The target is a DUF7009 family protein from Fulvivirga: MKIRIKGNTLRFRLSQSEVEELKNEGRTSDSIDFGPRKLIYTLQVTDQPEVTASYDADFIMVNIPSEISEKWVNTNQVGFDAEQPLNEGDKLYILVEKDFQCLNPRRGEDESDLFDNPQNDTC

The starting binder is a nanobody, numbered sequentially along its chain: EVQLLESGGGLVQPGGSLRLSCAASGRISRINDMAWFRQAPGKERELVSEIDFLGSPNYADSVKGRFTISRDNSKNTLYLQMNSLKPEDTAVYYCNAFISVGIFITAYWGQGTLVTVSS

Modelled complex:
Amino acid sequence: MKIRIKGNTLRFRLSQSEVEELKNEGRTSDSIDFGPRKLIYTLQVTDQPEVTASYDADFIMVNIPSEISEKWVNTNQVGFDAEQPLNEGDKLYILVEKDFQCLNPRRGEDESDLFDNPQNDTC
Amino acid sequence: EVQLLESGGGLVQPGGSLRLSCAASGRISRINDMAWFRQAPGKERELVSEIDFLGSPNYADSVKGRFTISRDNSKNTLYLQMNSLKPEDTAVYYCNAFISVGIFITAYWGQGTLVTVSS
Repeated sequence: MKIRIKGNTLRFRLSQSEVEELKNEGRTSDSIDFGPRKLIYTLQVTDQPEVTASYDADFIMVNIPSEISEKWVNTNQVGFDAEQPLNEGDKLYILVEKDFQCLNPRRGEDESDLFDNPQNDTC
Repeated sequence: EVQLLESGGGLVQPGGSLRLSCAASGRISRINDMAWFRQAPGKERELVSEIDFLGSPNYADSVKGRFTISRDNSKNTLYLQMNSLKPEDTAVYYCNAFISVGIFITAYWGQGTLVTVSS
């Protein structure tokens, strides 16, 4: 699972196995280990009406309404997005996408579990 | 529904300049990343330049310093300023964008615009 944080945006890219895990288990997680502690980031299907994200302790959690997850995991839709309102009219932009193969793979990256790229070379 | 339409291609001499445009139309909630691709005769389609929704650009090595990508989010339009054109820049140029309709994102392609660089 790839995570990108830029410009008050939280962007996730899921491999085929991770999309299947979300479909079958209702959640998928990954982590980065800093030694004393890990940062864990999880996407989970919930009964909440909106796509939301939270950061608490060592966890980044994205809640996905079951209706949105069902449509996304069962179709060829690239992804989905949401704007989570913050204080003073600010917003957190949340983006969840399928991770697509590159024609020129980055060093040390295995792309065998990635989706066929509709856009070629967009890595 | 959603359509990307390229314009600004044509015939130009080496060292000349062209500006490509790509207008997105239809029911659009948000435009995410946008890109220019090109395909020369007998070659595979290749990335020329891309720009994220925050305006952060990236360029293929072959066009760095000569081409400038930009976007106008108020007009849903992508641009490519092409300077110091070379015969090897001859190709059909394609607009590509990831566009949200409602909450879901789909990849869209334009039909392409021909750029010919010839003396």

The site spans several target strands and a helix. The binder's CDR3 runs along target V78 to D81, CDR1 reaches target R11, E83 and Y93, and CDR2 faces target R4, K6 and T9. All structures and binding changes here come from computed predictions of each variant's interface, not from measurements. Each step mutates the template, meaning the best design so far.

## Step 1: R30N and F104G

In CDR1, R30 forms salt bridges with target D81 and E83. In CDR3, F104 nestles among target I68, K71, W72, Q77 and F80. With both replaced, predicted binding drops sharply, and the template stays. No reliable complex emerges, so the loss could reflect the missing charge, the missing ring or both.

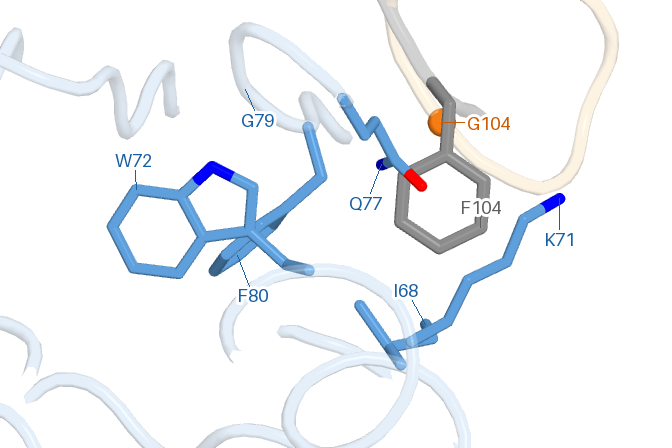
F104G near target I68, W72 and F80, with the old side chain gray, the new one orange and target residues blue. Throughout, dashed lines are the polar contacts of just the one model drawn; the discussion ignores those that don't recur across predictions.

## Step 2: F98I and F104L

F98 in CDR3 rests against target V78 and Q119, while F104 sits between the target's helix and strand. The variant is predicted to fall far below the template, and it cannot be placed reliably. Both replacements are hydrophobic, which suggests that aromatic size or shape matters at one position at least.

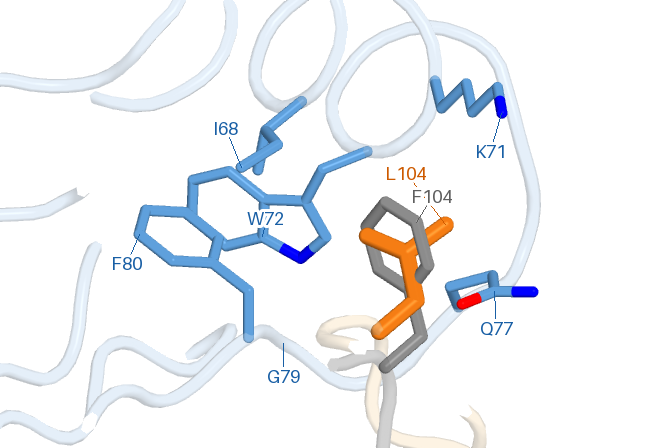
F104L beside target I68, K71, W72 and F80.

## Step 3: D33Q and I103R

D33 in CDR1 pairs with target R11, and I103 in CDR3 touches target I68 and D81. Together, the mutations appear binding-neutral in the model and are not kept. Q33 hydrogen-bonds to target R13 instead. R103 retains the I68 contact and the backbone hydrogen bond to D81, which may matter more than its side chain.

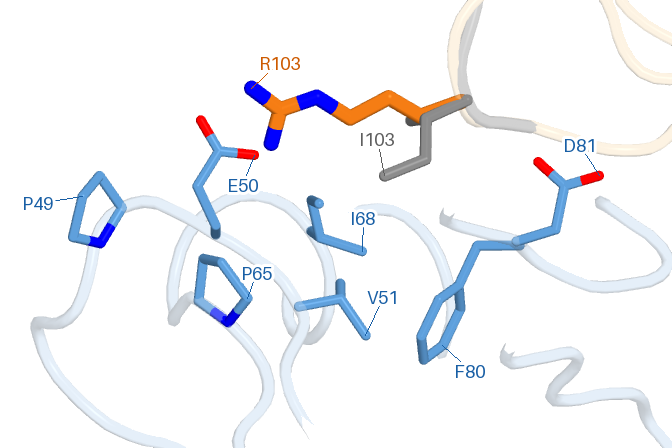
I103R near target V51, I68, F80 and D81.

## Step 4: R30S

Besides its salt bridges to target D81 and E83, R30 lies against target Y93. Taken on its own, R30S is predicted to disfavor binding and is dropped. Serine manages only a hydrogen bond to D81, so this acidic patch probably prefers a long, positive side chain.

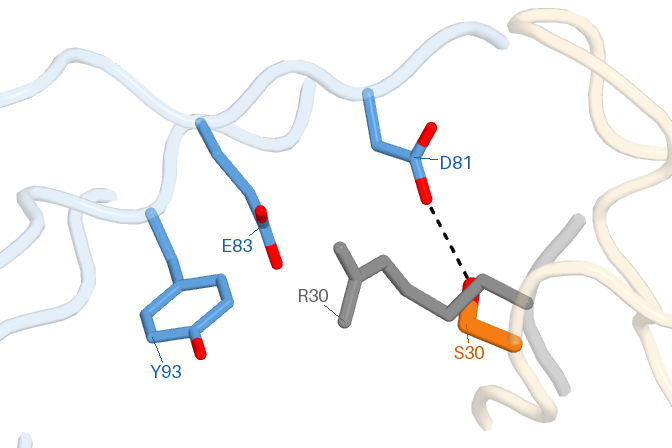
R30S facing target D81, E83 and Y93.

## Step 5: T106N

T106 in CDR3 hydrogen-bonds to target Q77. With asparagine there, modelled binding rises, and the variant becomes the template. N106 bonds to the same partner, while binder R30 gains packing against target D81 and binder I105 loses it against target V78. The amide may offer better geometry, but the contacts do not clearly explain the gain.

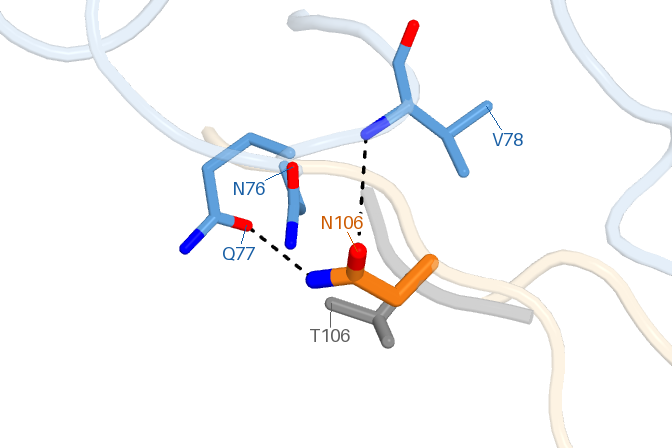
T106N beside target N76, Q77 and V78.

## Step 6: F53N and F104T

F53 in CDR2 leans on target T9, and F104 fills the pocket beside target W72. The variant underperforms the template in predicted binding. N53 finds no lasting partner, and T104 reaches only target Q77. Small polar residues probably leave too much surface uncovered, though either mutation could be responsible.

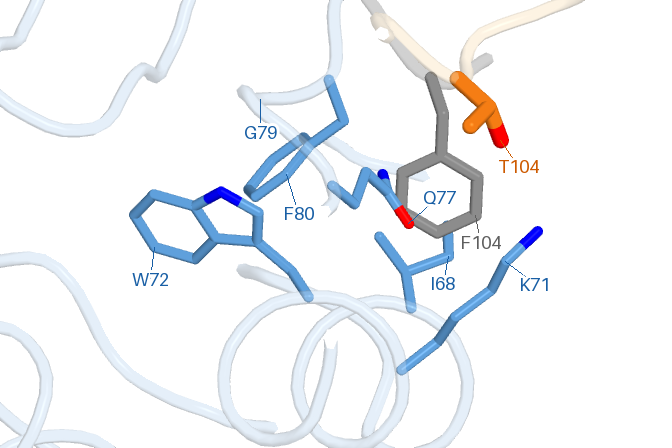
F104T near target W72, Q77 and F80.

## Step 7: F104D and I105P

Next to F104 and its pocket, I105 makes backbone hydrogen bonds with target V78 and G79. In combination, the mutations strongly disfavor binding in the model, leaving no trustworthy arrangement to inspect. Aspartate would bring a charge into a largely nonpolar pocket, and proline lacks the backbone NH used in strand pairing. Either could explain the loss.

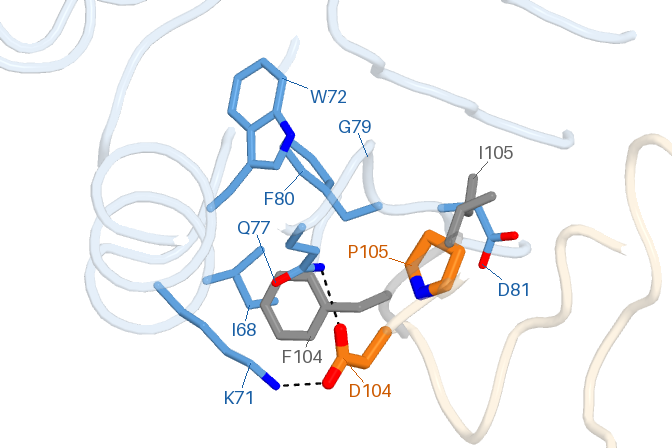
F104D and I105P near target W72, G79, F80 and D81.

## Step 8: D33V and F104N

D33 supplies the salt bridge to target R11, and F104 contacts the target's helix and F80. After these mutations, computed binding falls steeply. V33 has no stable contact, and N104 engages only target Q77. Its new hydrogen bond there seems a poor exchange for a buried ring and a charge pair.

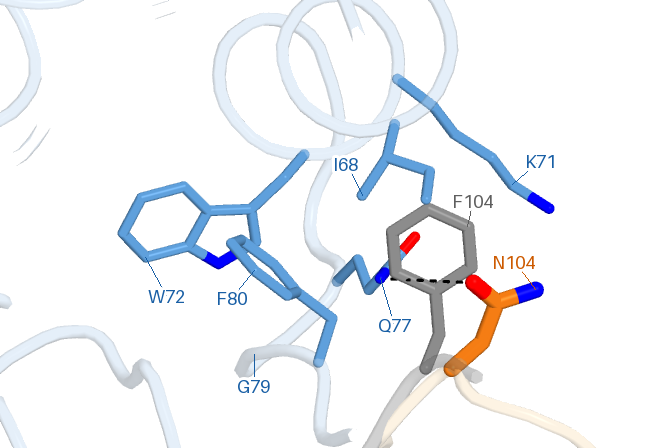
F104N beside target I68, W72, Q77 and F80.

## Step 9: L54M and S56N

Both CDR2 residues meet target K6, L54 by packing and S56 through a hydrogen bond. The variant is expected to bind less well than the template. M54 still lies against K6, but N56 only grazes it. The lost hydrogen bond is a plausible cause, although the mutations are not tested separately.

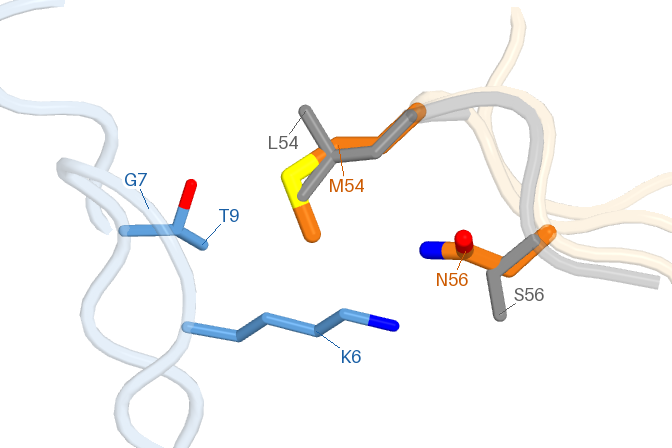
L54M and S56N near target K6, G7 and T9.

## Step 10: D52E and I103G

D52 in CDR2 forms salt bridges with target R4 and K6, while I103 touches target I68 and D81. As a pair, the mutations appear to favor binding in the model, and both enter the template. E52 bridges only to R4, and G103 keeps just the backbone bond to D81. These sparser contacts do not explain the gain, though glycine might let the loop turn more easily.

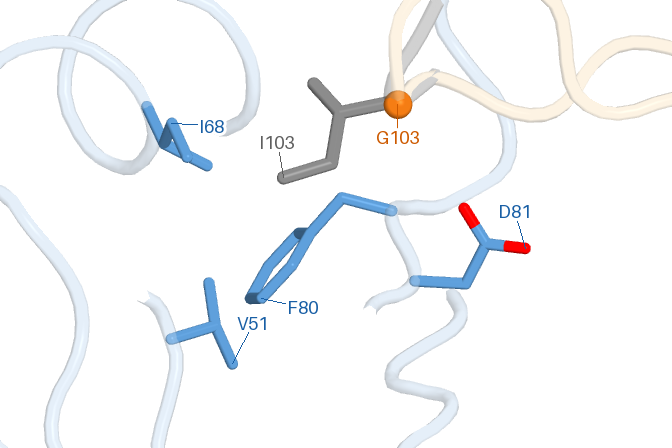
I103G near target V51, I68, F80 and D81.

## Step 11: N32W and E52D

N32 in CDR1 hydrogen-bonds to target Y93, and E52 pairs with target R4. With tryptophan introduced and aspartate restored, predicted binding rises, giving a new template. W32 spreads over target T9, D81, Y93 and L95 and hydrogen-bonds to D81, while D52 pairs with target K6. A broad ring with a hydrogen-bond donor plausibly suits this mixed surface, though the reversion may also contribute.

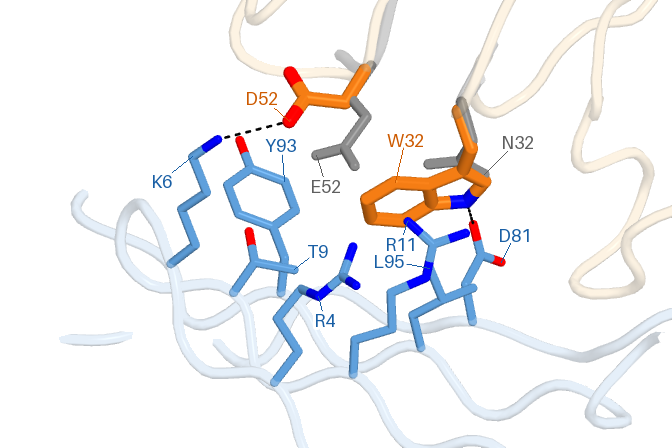
N32W and E52D among target R4, K6, D81, Y93 and L95.

## Step 12: I105V and A107I

In CDR3, I105 now covers target V78 to D81 and L95, and A107 touches target P118. The variant outperforms the template in modelled binding and replaces it. V105 preserves the backbone bonds but gives up packing on V78, which I107 now contacts along with P118. The two side chains may share this hydrophobic surface more efficiently.

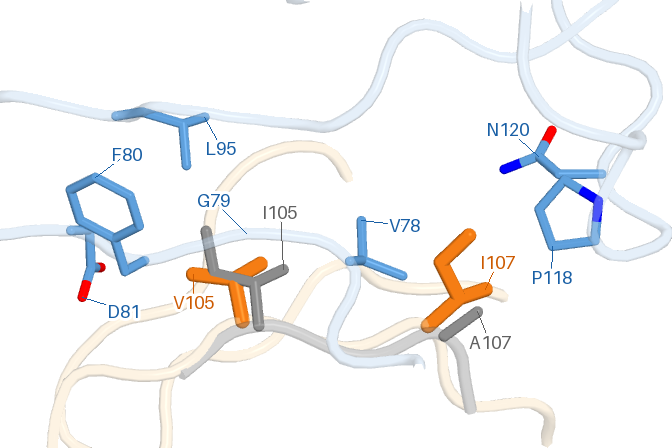
I105V and A107I near target V78, F80, L95 and P118.

## Step 13: N96V and F98M

By now N96 in CDR3 has no persistent partner, and F98 rests on target V78. Taken together, the mutations are predicted to be neutral, so the template stands. V96 is also unengaged, and M98 just brushes target R11, L95 and E97. Neither original side chain seems essential here.

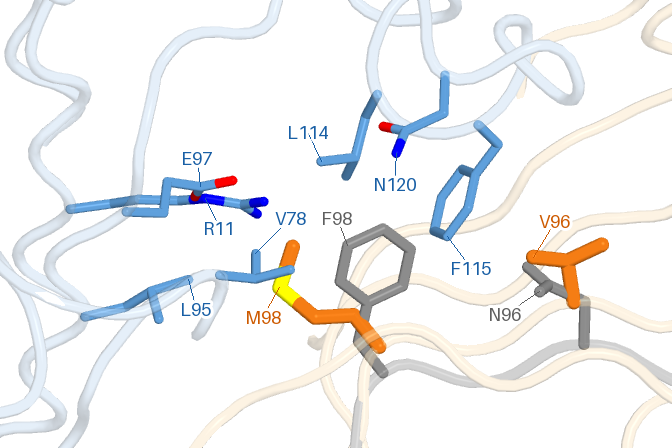
N96V and F98M near target R11, V78, L95 and E97.

## Step 14: S56D and F98L

S56 hydrogen-bonds to target K6, and F98 again starts against target V78. With both mutated, computed binding holds steady, and neither is kept. D56 forms a salt bridge with K6, while L98 makes only glancing contacts. A gain could be masking a loss, or both mutations could be neutral.

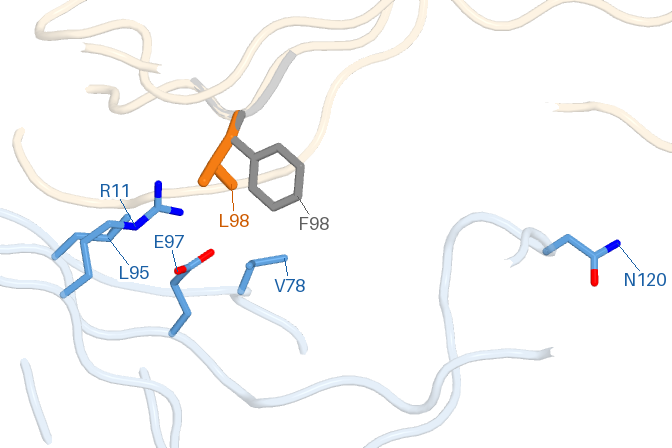
F98L beside target R11, V78, L95 and E97.

## Step 15: S56D

This time only S56, the hydrogen-bond partner of target K6, changes. The variant's predicted binding parallels that of the template, which stays. The salt bridge forms again without benefit, perhaps because binder D52 already pairs with K6. Comparison with step 14 suggests that F98L is roughly neutral too.

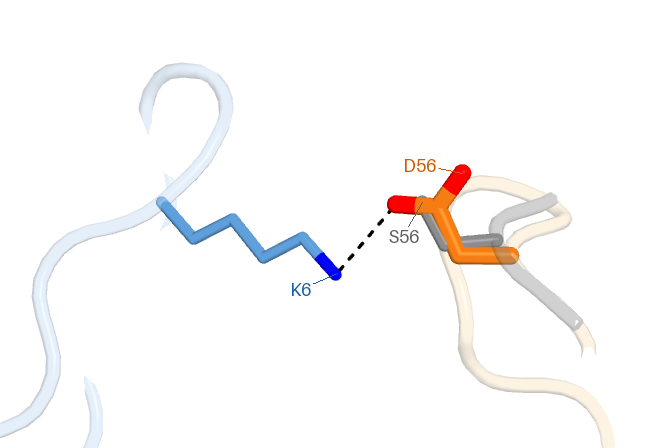
S56D facing target K6.

## Step 16: L54Y and N106L

L54 lies against target K6 and T9, while N106 hydrogen-bonds to target Q77 and the backbone of target V78. Jointly, the mutations appear to disfavor binding in the model. Y54 adds hydrogen bonds to target N8 and T9, but L106 merely touches Q77. Losing the polar bonds at 106 may outweigh those additions, or the bulkier tyrosine may itself be costly.

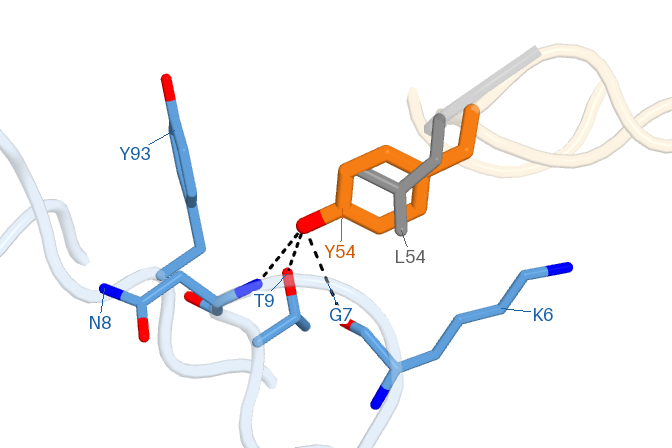
L54Y near target K6, G7, N8 and T9.

## Step 17: D52N and N96S

D52 now pairs with both target R4 and K6, while N96 has no steady partner. With these mutations, predicted binding drops, and the template is retained. S96 gains a hydrogen bond to target Q119, but N52 disengages. Since asparagine is close to aspartate in size, the lost charge is the likelier cause.

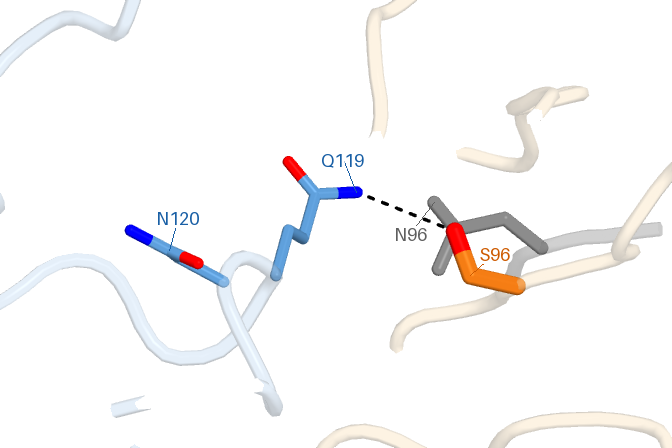
N96S beside target Q119 and N120.

## The resulting design

The best design overall comes from step 12: EVQLLESGGGLVQPGGSLRLSCAASGRISRIWDMAWFRQAPGKERELVSEIDFLGSPNYADSVKGRFTISRDNSKNTLYLQMNSLKPEDTAVYYCNAFISVGGFVNIYWGQGTLVTVSS

It carries N32W, I103G, I105V, T106N and A107I. Its interface is confidently modelled, and it is predicted to bind far better than the starting nanobody.

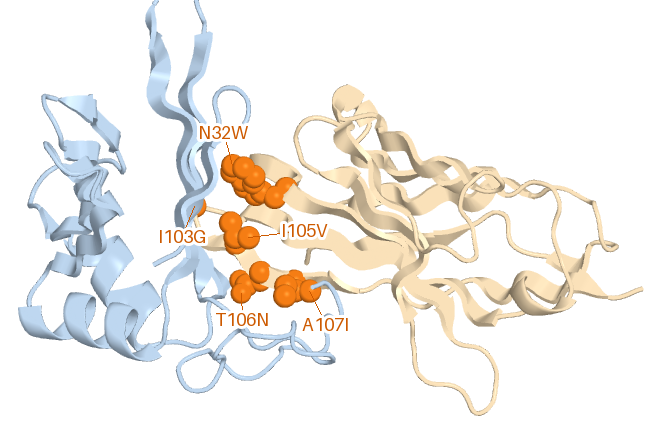
The final complex, with the target pale blue, the binder pale orange and side chains that differ from the start as orange spheres.

## What this target wants

The predictions favor a CDR3 whose backbone pairs with target V78, G79 and D81 through binder positions 103 and 105, with phenylalanine at 104 tucked against the target's helix. Asparagine at 106 helps on its own. Glycine at 103, valine at 105, isoleucine at 107 and the broad tryptophan at 32 each arrive as half of a favorable pair.

Around that core, the predictions favor complementary charges: binder R30 against target D81 and E83, binder D33 against target R11, and an acid at binder 52 against target R4 and K6. Binder position 56 accepts serine or aspartate, and 98 tolerates leucine or methionine.

They argue against shortening R30 to serine and, on evidence from paired mutations only, against a neutral residue at 52, proline at 105 or leucine at 106. The most consistent warning concerns F104: although it is never mutated alone, every variant that replaces it is predicted to bind worse.